Side-chain changes in a nanobody against glutathione S-transferase kappa 1

An arginine on a loop marks an otherwise largely helical site on glutathione S-transferase kappa 1 from Caenorhabditis elegans. Its side chain offers a binder both a positive charge and a long surface to pack against. The structures and binding effects described here came from computational prediction, and none was measured.

Target sequence: MPKLPRIDFYFDVISPYSYIAFEVFQKLETQWKGVTIRYIPFFLGAVMKESGNRPPAMLPARSIMMMTDLKRTAKFWDIPLTPPPLFMEWIKKYRTTGAMKVLLVLQEQDKELMLRAAREMWVRLWSRSEKIFEDQDFVEVLKAVGVKNPEQIVEKSKDEKYIKILMENTNKGVDLMAYGAPWINVHTEDGSEHSFFGSDRFHLIADLLQQPQPLPDRLFGQKSKL

Starting nanobody: EVQLVESGGGLVKPGGSLRLSCAASGFDDVLLLMAWFRQAPGKEREFVSAINVLGDTKYVDSVKGRFTISRDNAKNSLYLQMNSLRAEDTAVYYCAANDGGSIKSRNFDYWGQGTLVTVSS

Predicted structure:
Amino acid sequence: MPKLPRIDFYFDVISPYSYIAFEVFQKLETQWKGVTIRYIPFFLGAVMKESGNRPPAMLPARSIMMMTDLKRTAKFWDIPLTPPPLFMEWIKKYRTTGAMKVLLVLQEQDKELMLRAAREMWVRLWSRSEKIFEDQDFVEVLKAVGVKNPEQIVEKSKDEKYIKILMENTNKGVDLMAYGAPWINVHTEDGSEHSFFGSDRFHLIADLLQQPQPLPDRLFGQKSKL
Amino acid sequence: EVQLVESGGGLVKPGGSLRLSCAASGFDDVLLLMAWFRQAPGKEREFVSAINVLGDTKYVDSVKGRFTISRDNAKNSLYLQMNSLRAEDTAVYYCAANDGGSIKSRNFDYWGQGTLVTVSS
């Protein structure tokens, strides 16, 4: 018997398009029926190194278009998104492996708590221009989402188990030919697999899965009034 | 800034053993891929062995069965146990690392200064 359709959503909190896709998938948890969505932390830095891809910000024309597109896309989905002024300096100095390992600790204990922490990390970085790279940043995120023992979670994240899980997830993405984030792998009822890149293919995913076209909250339900 | 410092090189007779070490500093997280390269006089630097954070290893054919790579993920330390050494193993040995994690990668972002291994009677 075929299993229910499954979406494997590979993300890194450094990615603003992963933030947009995250919020869309959260809406789809209520708009769609019979589709499992798995939220899979991976390390975008390694994905780009292994594929040979370059960040769009390295090319001026792509950087300009990306900023325009990002603002337009965020507005459509009602996501407060303001690129940090120091973003380029931060991506040269810091890695997201620490943040992603904290999310893996939480995912192991409470999947909903992990999702709230991921959202808080994106809000810090992409809505408030605050850092998400160092232990103190992680403590602040964990406090904001209600974790009582944030220092213990951060210390646990340093166990080599979590970097191994992160690398295993990253390698699965690379094996799917990922070259960026978000990477979305869809397993259909008939057993076929389909990969999508970015946050602008949800209409194709909906068509593939024979589900309603995804809508932002302000538009949800309006189709029934026509 | 990441710094890699090799140690353990020296003069050894054919059939002898040496253990190379590499200590990493200036990096607050685990290095995903670490490797040894070597360069004999007048030759290009060549791959010797790599190990990733998962423990996957790769060796150039000429050292298989004689060399053993290992690492301590908590310390970002890298080791190379070299047994049954031969004259052709004479080279400067370099520690290298990158953020990629793929055991097949040969492009590395961080390099040490090297340690000399001389195998001679």
């Amino acid at each position: 018997m075929p299993k229910l359709p499954r979406i494997d959503f590979y993300f890194d909190v450094i990615s603003p398009y992963s933030y947009i896709a995250f919020e869309v998938f959260q809406k789809l948890e209520t708009q769609w029926k019979g589709v499992t969505i798995r939220y899979i932390p991976f390390f975008l830095g390694a994905v780009m190194k292994e594929s040979g891809n370059r960040p769009p910000a390295m090319l001026p024309a792509r950087s300009i278009m990306m900023m325009t597109d990002l603002k337009r896309t965020a507005k459509f989905w009602d996501i407060p998104l303001t690129p940090p002024p120091l973003f380029m300096e931060w991506i040269k100095k810091y890695r997201t492996t620490g943040a992603m390992k904290v999310l893996l600790v939480l995912q192991e204990q409470d999947k909903e708590l992990m999702l709230r922490a991921a959202r808080e990390m994106w809000v810090r970085l992409w809505s408030r221009s605050e850092k998400i790279f160092e232990d103190q940043d992680f403590v602040e995120v964990l406090k904001a989402v209600g974790v009582k023992n944030p220092e213990q979670i951060v210390e646990k994240s340093k166990d080599e188990k979590y970097i191994k899980i992160l690398m295993e997830n990253t390698n699965k993405g690379v094996d799917l030919m990922a070259y960026g984030a978000p990477w979305i792998n869809v397993h259909t009822e008939d057993g076929s697999e389909h990969s999508f890149f970015g946050s602008d293919r949800f209409h194709l995913i909906a068509d593939l899965l024979q589900q309603p076209q995804p809508l932002p909250d302000r538009l949800f339900g309006q189709k029934s009034k026509l | 800034e990441v710094q890699l410092v090799e140690s353990g090189g020296g003069l050894v007779k054919p059939g002898g053993s040496l253990r190379l070490s590499c200590a990493a500093s200036g990096f607050d997280d685990v290095l995903l891929l670490m490797a040894w390269f070597r360069q004999a006089p007048g030759k290009e630097r060549e791959f010797v062995s790599a190990i990733n954070v998962l423990g996957d290893t790769k060796y150039v054919d000429s050292v298989k069965g004689r060399f053993t790579i290992s690492r301590d993920n908590a310390k970002n330390s890298l080791y190379l146990q070299m047994n049954s050494l031969r004259a052709e193993d004479t080279a400067v040995y370099y520690c290298a690392a990158n953020d990629g994690g793929s055991i097949k990668s040969r492009n590395f972002d961080y390099w040490g200064q090297g340690t000399l291994v001389t195998v001679s009677s």

Residues are numbered sequentially along each chain, not by an antibody scheme. In the starting model, the nanobody's Asp99, Asp109 and Asp29 formed salt bridges with the target's Arg95, Lys49 and Lys101, respectively, while its CDR1 and CDR2 loops covered target Ile163 and Met167. Each mutant was compared with its parent, the best design up to that point.

1. Gly101 in the nanobody's CDR3, which only grazed target Glu50 and Met167, was changed to Phe. The mutant was predicted to bind slightly more tightly and became the parent. The ring lay against target Ala46, Glu50, Met167, Thr170, Asn171 and Val174, and the backbone hydrogen-bonded to Glu50. Phenylalanine probably filled space that glycine had left empty.

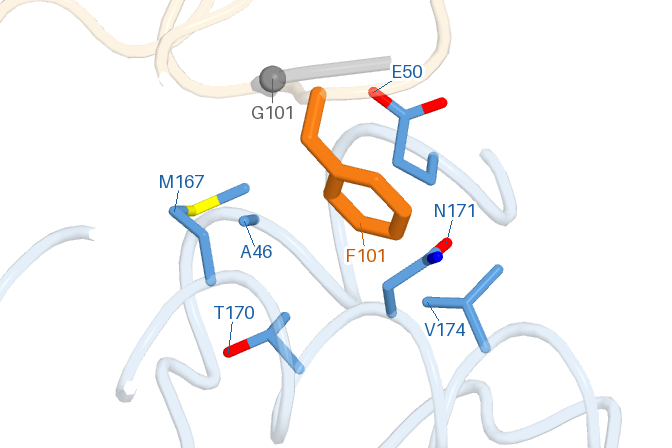
Gly101 to Phe, with the old residue gray, the new one orange, and target Ala46, Glu50, Met167, Thr170, Asn171 and Val174 blue. Throughout, dashed lines are the polar contacts of just the one model drawn; the text goes by what most predictions agree on, which may be fewer bonds.

2. Two CDR2 changes were combined, Val53 to Leu and Leu54 to Tyr. Val53 had touched target Ile163 and Met167, and Leu54 had touched Lys164, Met167 and Glu168. Predicted binding was far weaker, and the pair was dropped. The mutant could not be placed reliably on the target. The larger side chains may have crowded the helix, but neither could be blamed individually.

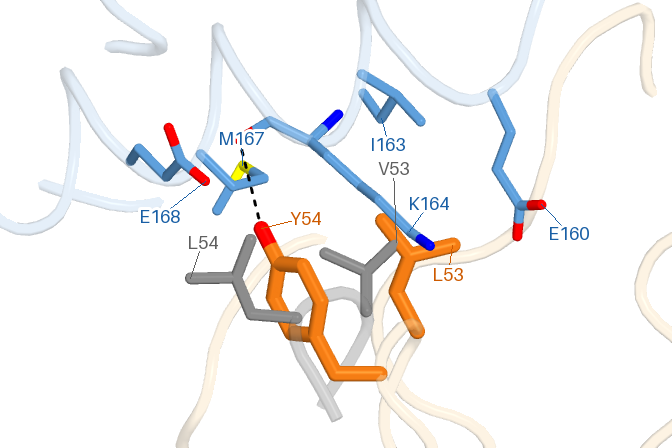
Val53 to Leu and Leu54 to Tyr, beside target Ile163, Lys164, Met167 and Glu168.

3. Asp28 to Asn in CDR1 was paired with Ser102 to Thr in CDR3. Asp28 had lacked a stable contact, whereas the backbone of Ser102 had hydrogen-bonded to target Glu50. This mutant was predicted to bind more tightly, and both changes were kept. Asn28 rested against target Tyr94 and Arg95 and hydrogen-bonded to the backbones of Arg95 and Phe133, while Thr102 added a second bond to Glu50. Nanobody Tyr110 also gained a bond to Arg95. An amide can donate hydrogen bonds where a carboxylate cannot, which may have helped, although the two changes were not tested separately.

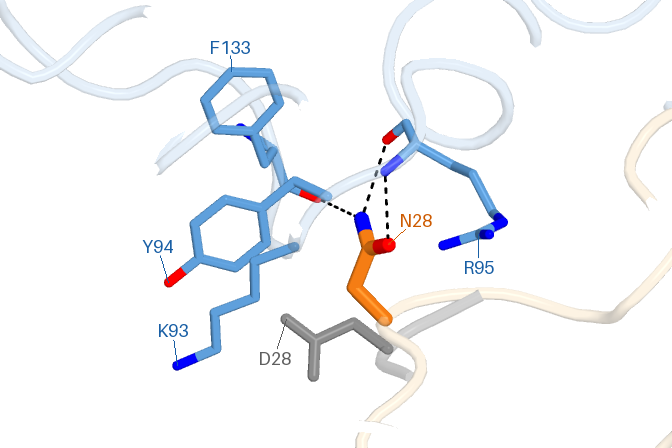
Asp28 to Asn near target Tyr94, Arg95 and Phe133, with the old binder laid onto the new pose.

4. Phe101, which spanned the target helices bearing Ala46 and Met167, was changed to Arg. The mutant was predicted to bind far more weakly, so Phe stayed. Arg101 lay against target Lys49 and Arg95, the pose shifted, and nanobody Asn28 lost its contacts with Tyr94 and Arg95. Repulsion between positive charges probably compounded the loss of the ring.

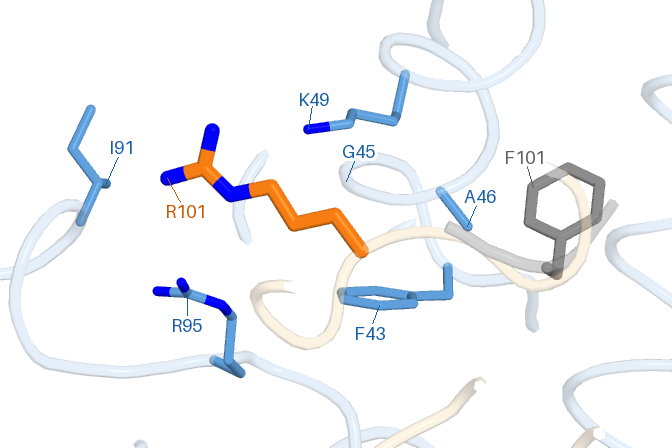
Phe101 to Arg near target Ala46, Lys49 and Arg95, with the old binder laid onto the new pose.

5. Asn28, hydrogen-bonded to the target backbone at Arg95 and Phe133, was changed to Ser. Weaker binding was predicted, and Asn was retained. Serine still touched Tyr94 and bonded to the Arg95 backbone, but the Phe133 bond and the packing against Arg95 were gone. It was probably too short to reach both backbone partners.

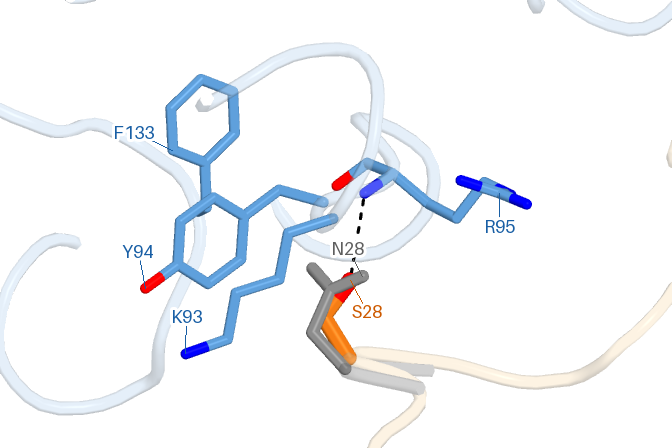
Asn28 to Ser, with target Lys93, Tyr94, Arg95 and Phe133.

6. Asp99 in CDR3, which touched target Phe43 and formed a salt bridge with Arg95, was changed to Tyr. The mutant was predicted to bind more weakly and was set aside. Tyrosine packed against both residues, but this apparently did not make up for the lost charge pair. Nanobody Val53 and Leu54 also lost contact with target Met167.

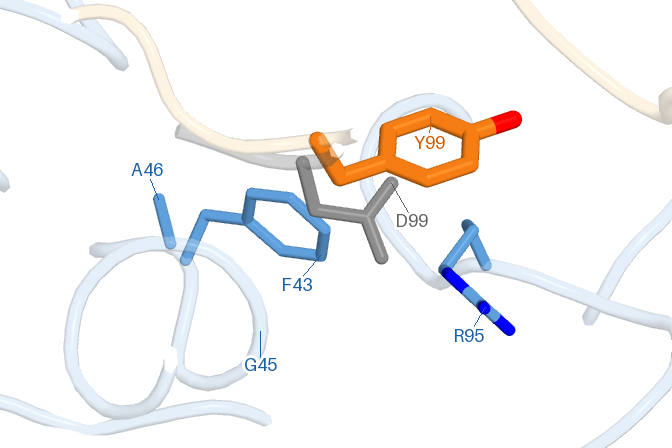
Asp99 to Tyr, with target Phe43, Gly45, Ala46 and Arg95.

7. Asp109 in CDR3, which lay against target Lys49 in a salt bridge, was changed to Glu. The prediction was for weaker binding, and the parent stood. Glutamate kept the bridge but not the packing, and nanobody Val53 lost contact with target Met167. Since the charge was unchanged, the extra methylene group probably made for a poorer fit.

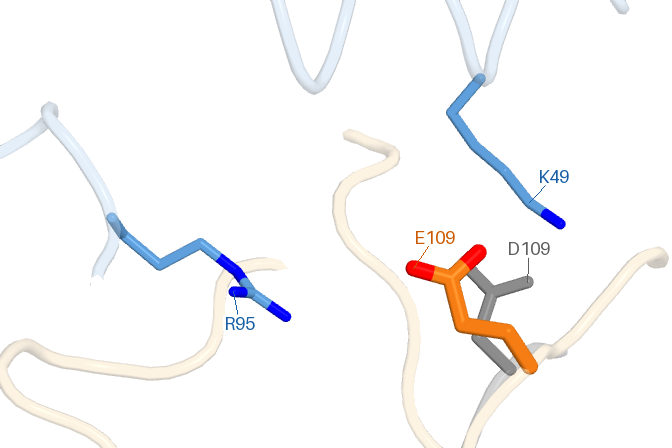
Asp109 to Glu, with target Lys49 and Arg95.

8. Leu54 in CDR2, then in contact with target Lys164 and Met167, was changed to Val. This mutant was predicted to bind more tightly and became the parent. Valine touched the same two residues, so the contacts did not explain the gain. A compact, less flexible side chain may suit this helix face, which would also fit the earlier mutant containing Tyr54.

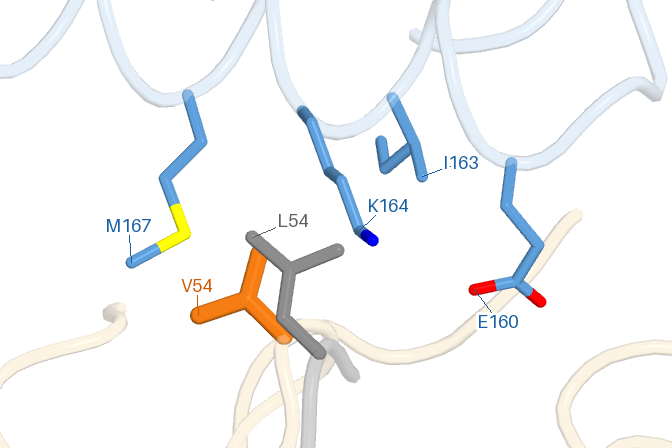
Leu54 to Val, with target Glu160, Ile163, Lys164 and Met167.

9. Asn107 in CDR3, whose backbone hydrogen-bonded to target Lys49, was changed to Asp. Predicted binding was essentially unchanged, and Asn stayed. Aspartate kept that bond and added packing and a salt bridge with Lys49. The lysine was already paired with nanobody Asp109, so a second carboxylate may have had little to add.

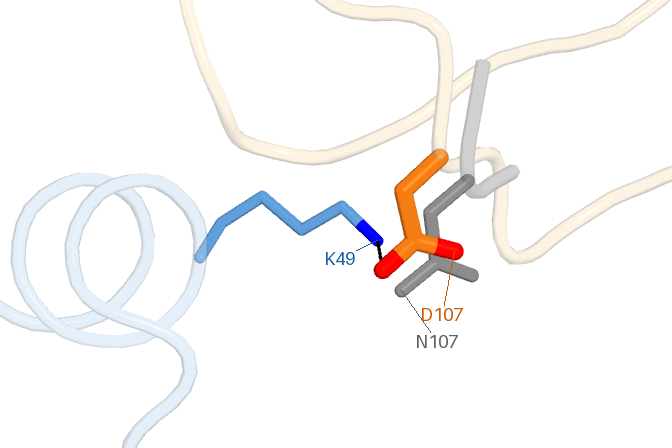
Asn107 to Asp, beside target Lys49.

10. Phe101, which touched target Ala46, Glu50, Met167, Thr170 and Asn171, was changed to Pro. The mutant was predicted to bind more weakly and was discarded. Proline reached only Ala46 and Glu50, and the backbone bond to Glu50 disappeared, as expected for a residue with no amide hydrogen. Both losses probably contributed.

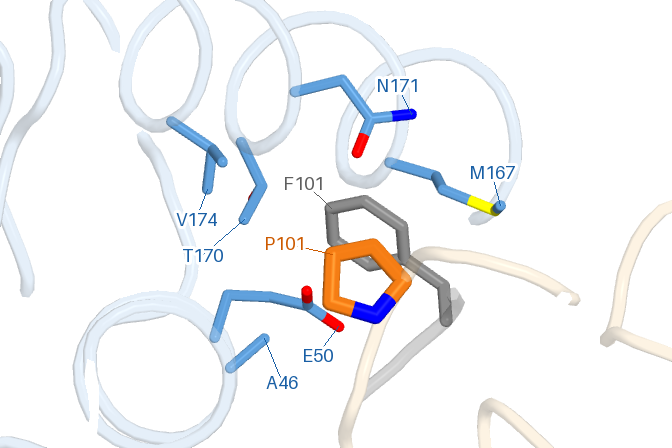
Phe101 to Pro, with target Ala46, Glu50, Met167, Thr170 and Asn171.

11. Phe101, with those same contacts, was changed to Val. The mutant was predicted to bind about as tightly as the parent, which was retained. Valine preserved the backbone bond to target Glu50 and packed against Glu50, Met167, Thr170 and Asn171. In this parent, a smaller nonpolar residue apparently could do most of the ring's work.

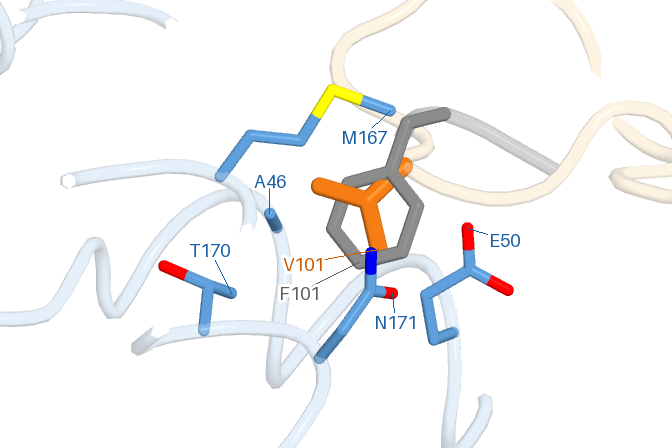
Phe101 to Val, with target Ala46, Glu50, Met167, Thr170 and Asn171.

12. Ile103, a CDR3 residue with no lasting target contact, was changed to Val. Slightly tighter binding was predicted, and the change was carried forward. Valine made no lasting contact either, and nanobody Leu32 ceased to touch target Ile163. The contacts did not account for the small gain, though an effect on loop shape was possible.

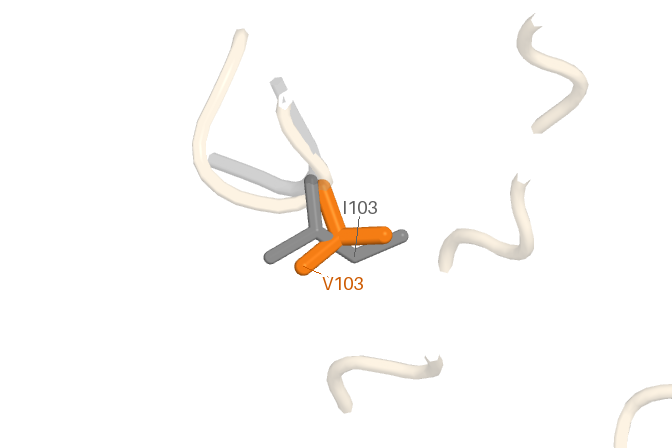
Ile103 to Val, with no target residue near enough to be drawn.

13. Leu32 in CDR1, which rested on target Phe43, was changed to Phe. The mutant was predicted to bind far more weakly, and Leu was kept. The ring reached target Thr97 and Ile163 as well as Phe43, but nanobody Asn28 lost its hold on target Tyr94 and Arg95. The added bulk probably displaced CDR1, costing more than the new packing supplied.

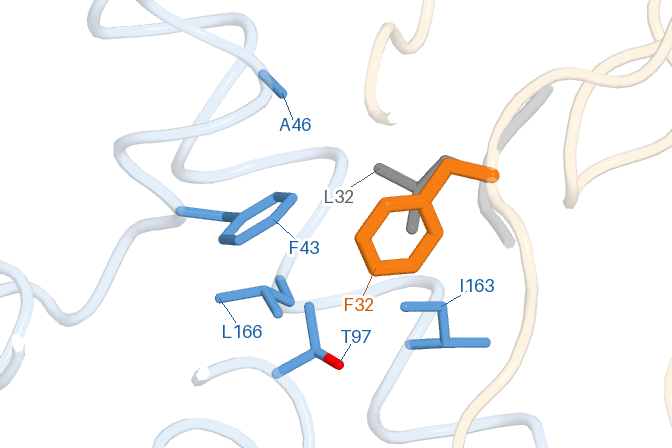
Leu32 to Phe, with target Phe43, Thr97 and Ile163.

14. Phe101 to Val was made again, now in the parent carrying Val103, where the ring still touched target Ala46, Glu50, Met167, Thr170 and Asn171. Binding was predicted to be far weaker, and Phe remained. Valine held Glu50 and Met167 but missed Thr170 and Asn171, while nanobody Thr102 and Asn73 lost side-chain hydrogen bonds to target Glu50 and Glu160, respectively. The contrast with mutant 11 suggested that tolerance at position 101 depended on residue 103 in the same loop.

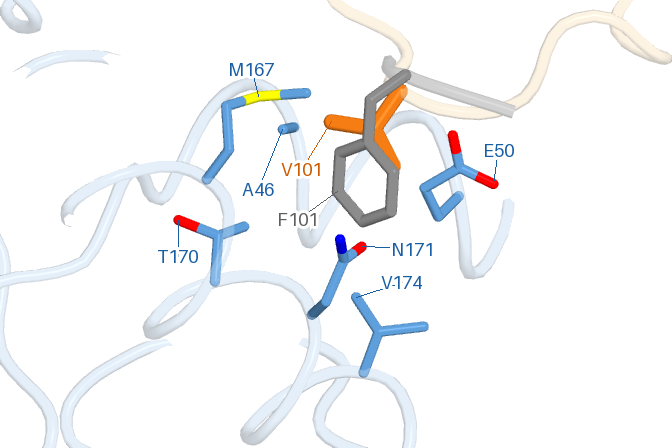
Phe101 to Val, among target Ala46, Glu50, Met167, Thr170, Asn171 and Val174.

15. Leu32, whose only target contact was Phe43, was changed to Ile. Predicted binding was about the same, so the parent was kept. Isoleucine touched target Phe43, Ile163 and Met167, but nanobody Val54 and Phe101 each gave up some packing. The gains and losses may have cancelled.

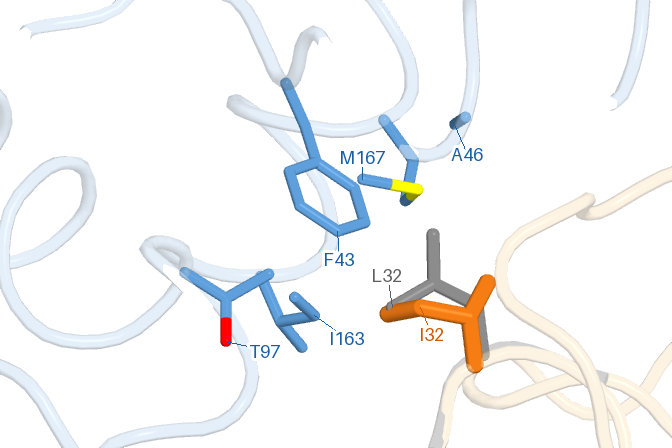
Leu32 to Ile, with target Phe43, Ile163 and Met167.

The best design was mutant 12, which combined Asp28 to Asn, Leu54 to Val, Gly101 to Phe, Ser102 to Thr and Ile103 to Val. It was predicted to bind far more tightly than the starting nanobody, and its interface was modelled with confidence.

Final sequence: EVQLVESGGGLVKPGGSLRLSCAASGFNDVLLLMAWFRQAPGKEREFVSAINVVGDTKYVDSVKGRFTISRDNAKNSLYLQMNSLRAEDTAVYYCAANDGFTVKSRNFDYWGQGTLVTVSS

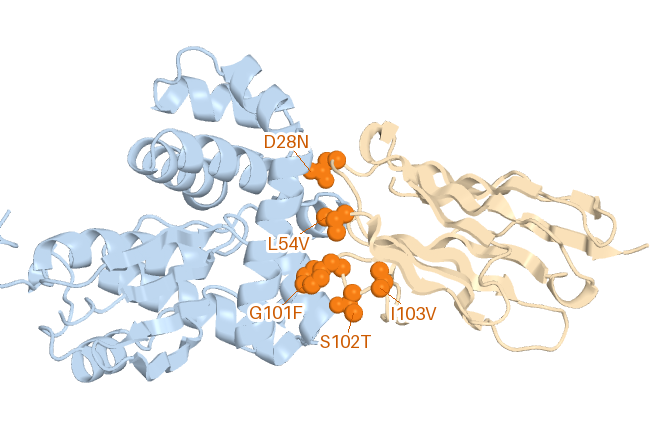
The whole final complex, with the target pale blue, the nanobody pale orange and the side chains that differ from the start as orange spheres.

For this target, the predictions favored a binder that met Lys101, Arg95 and Lys49 with aspartates at its own positions 29, 99 and 109. They also favored Asn28, reaching the target backbone at Arg95 and Phe133, together with Thr102 beside target Glu50. Around target Phe43, Ile163 and Met167, they preferred modest aliphatic side chains: Leu or Ile at binder position 32 and Val at 53 and 54. Phe was the most dependable residue at binder position 101, spanning two helices with its backbone bonded to Glu50, and Val was slightly preferred at 103. The predictions disfavored Arg or Pro at 101, Val at both 101 and 103, Phe at 32, joint enlargement of 53 and 54, Ser at 28, Tyr at 99, and even the lengthening of Asp109 to Glu.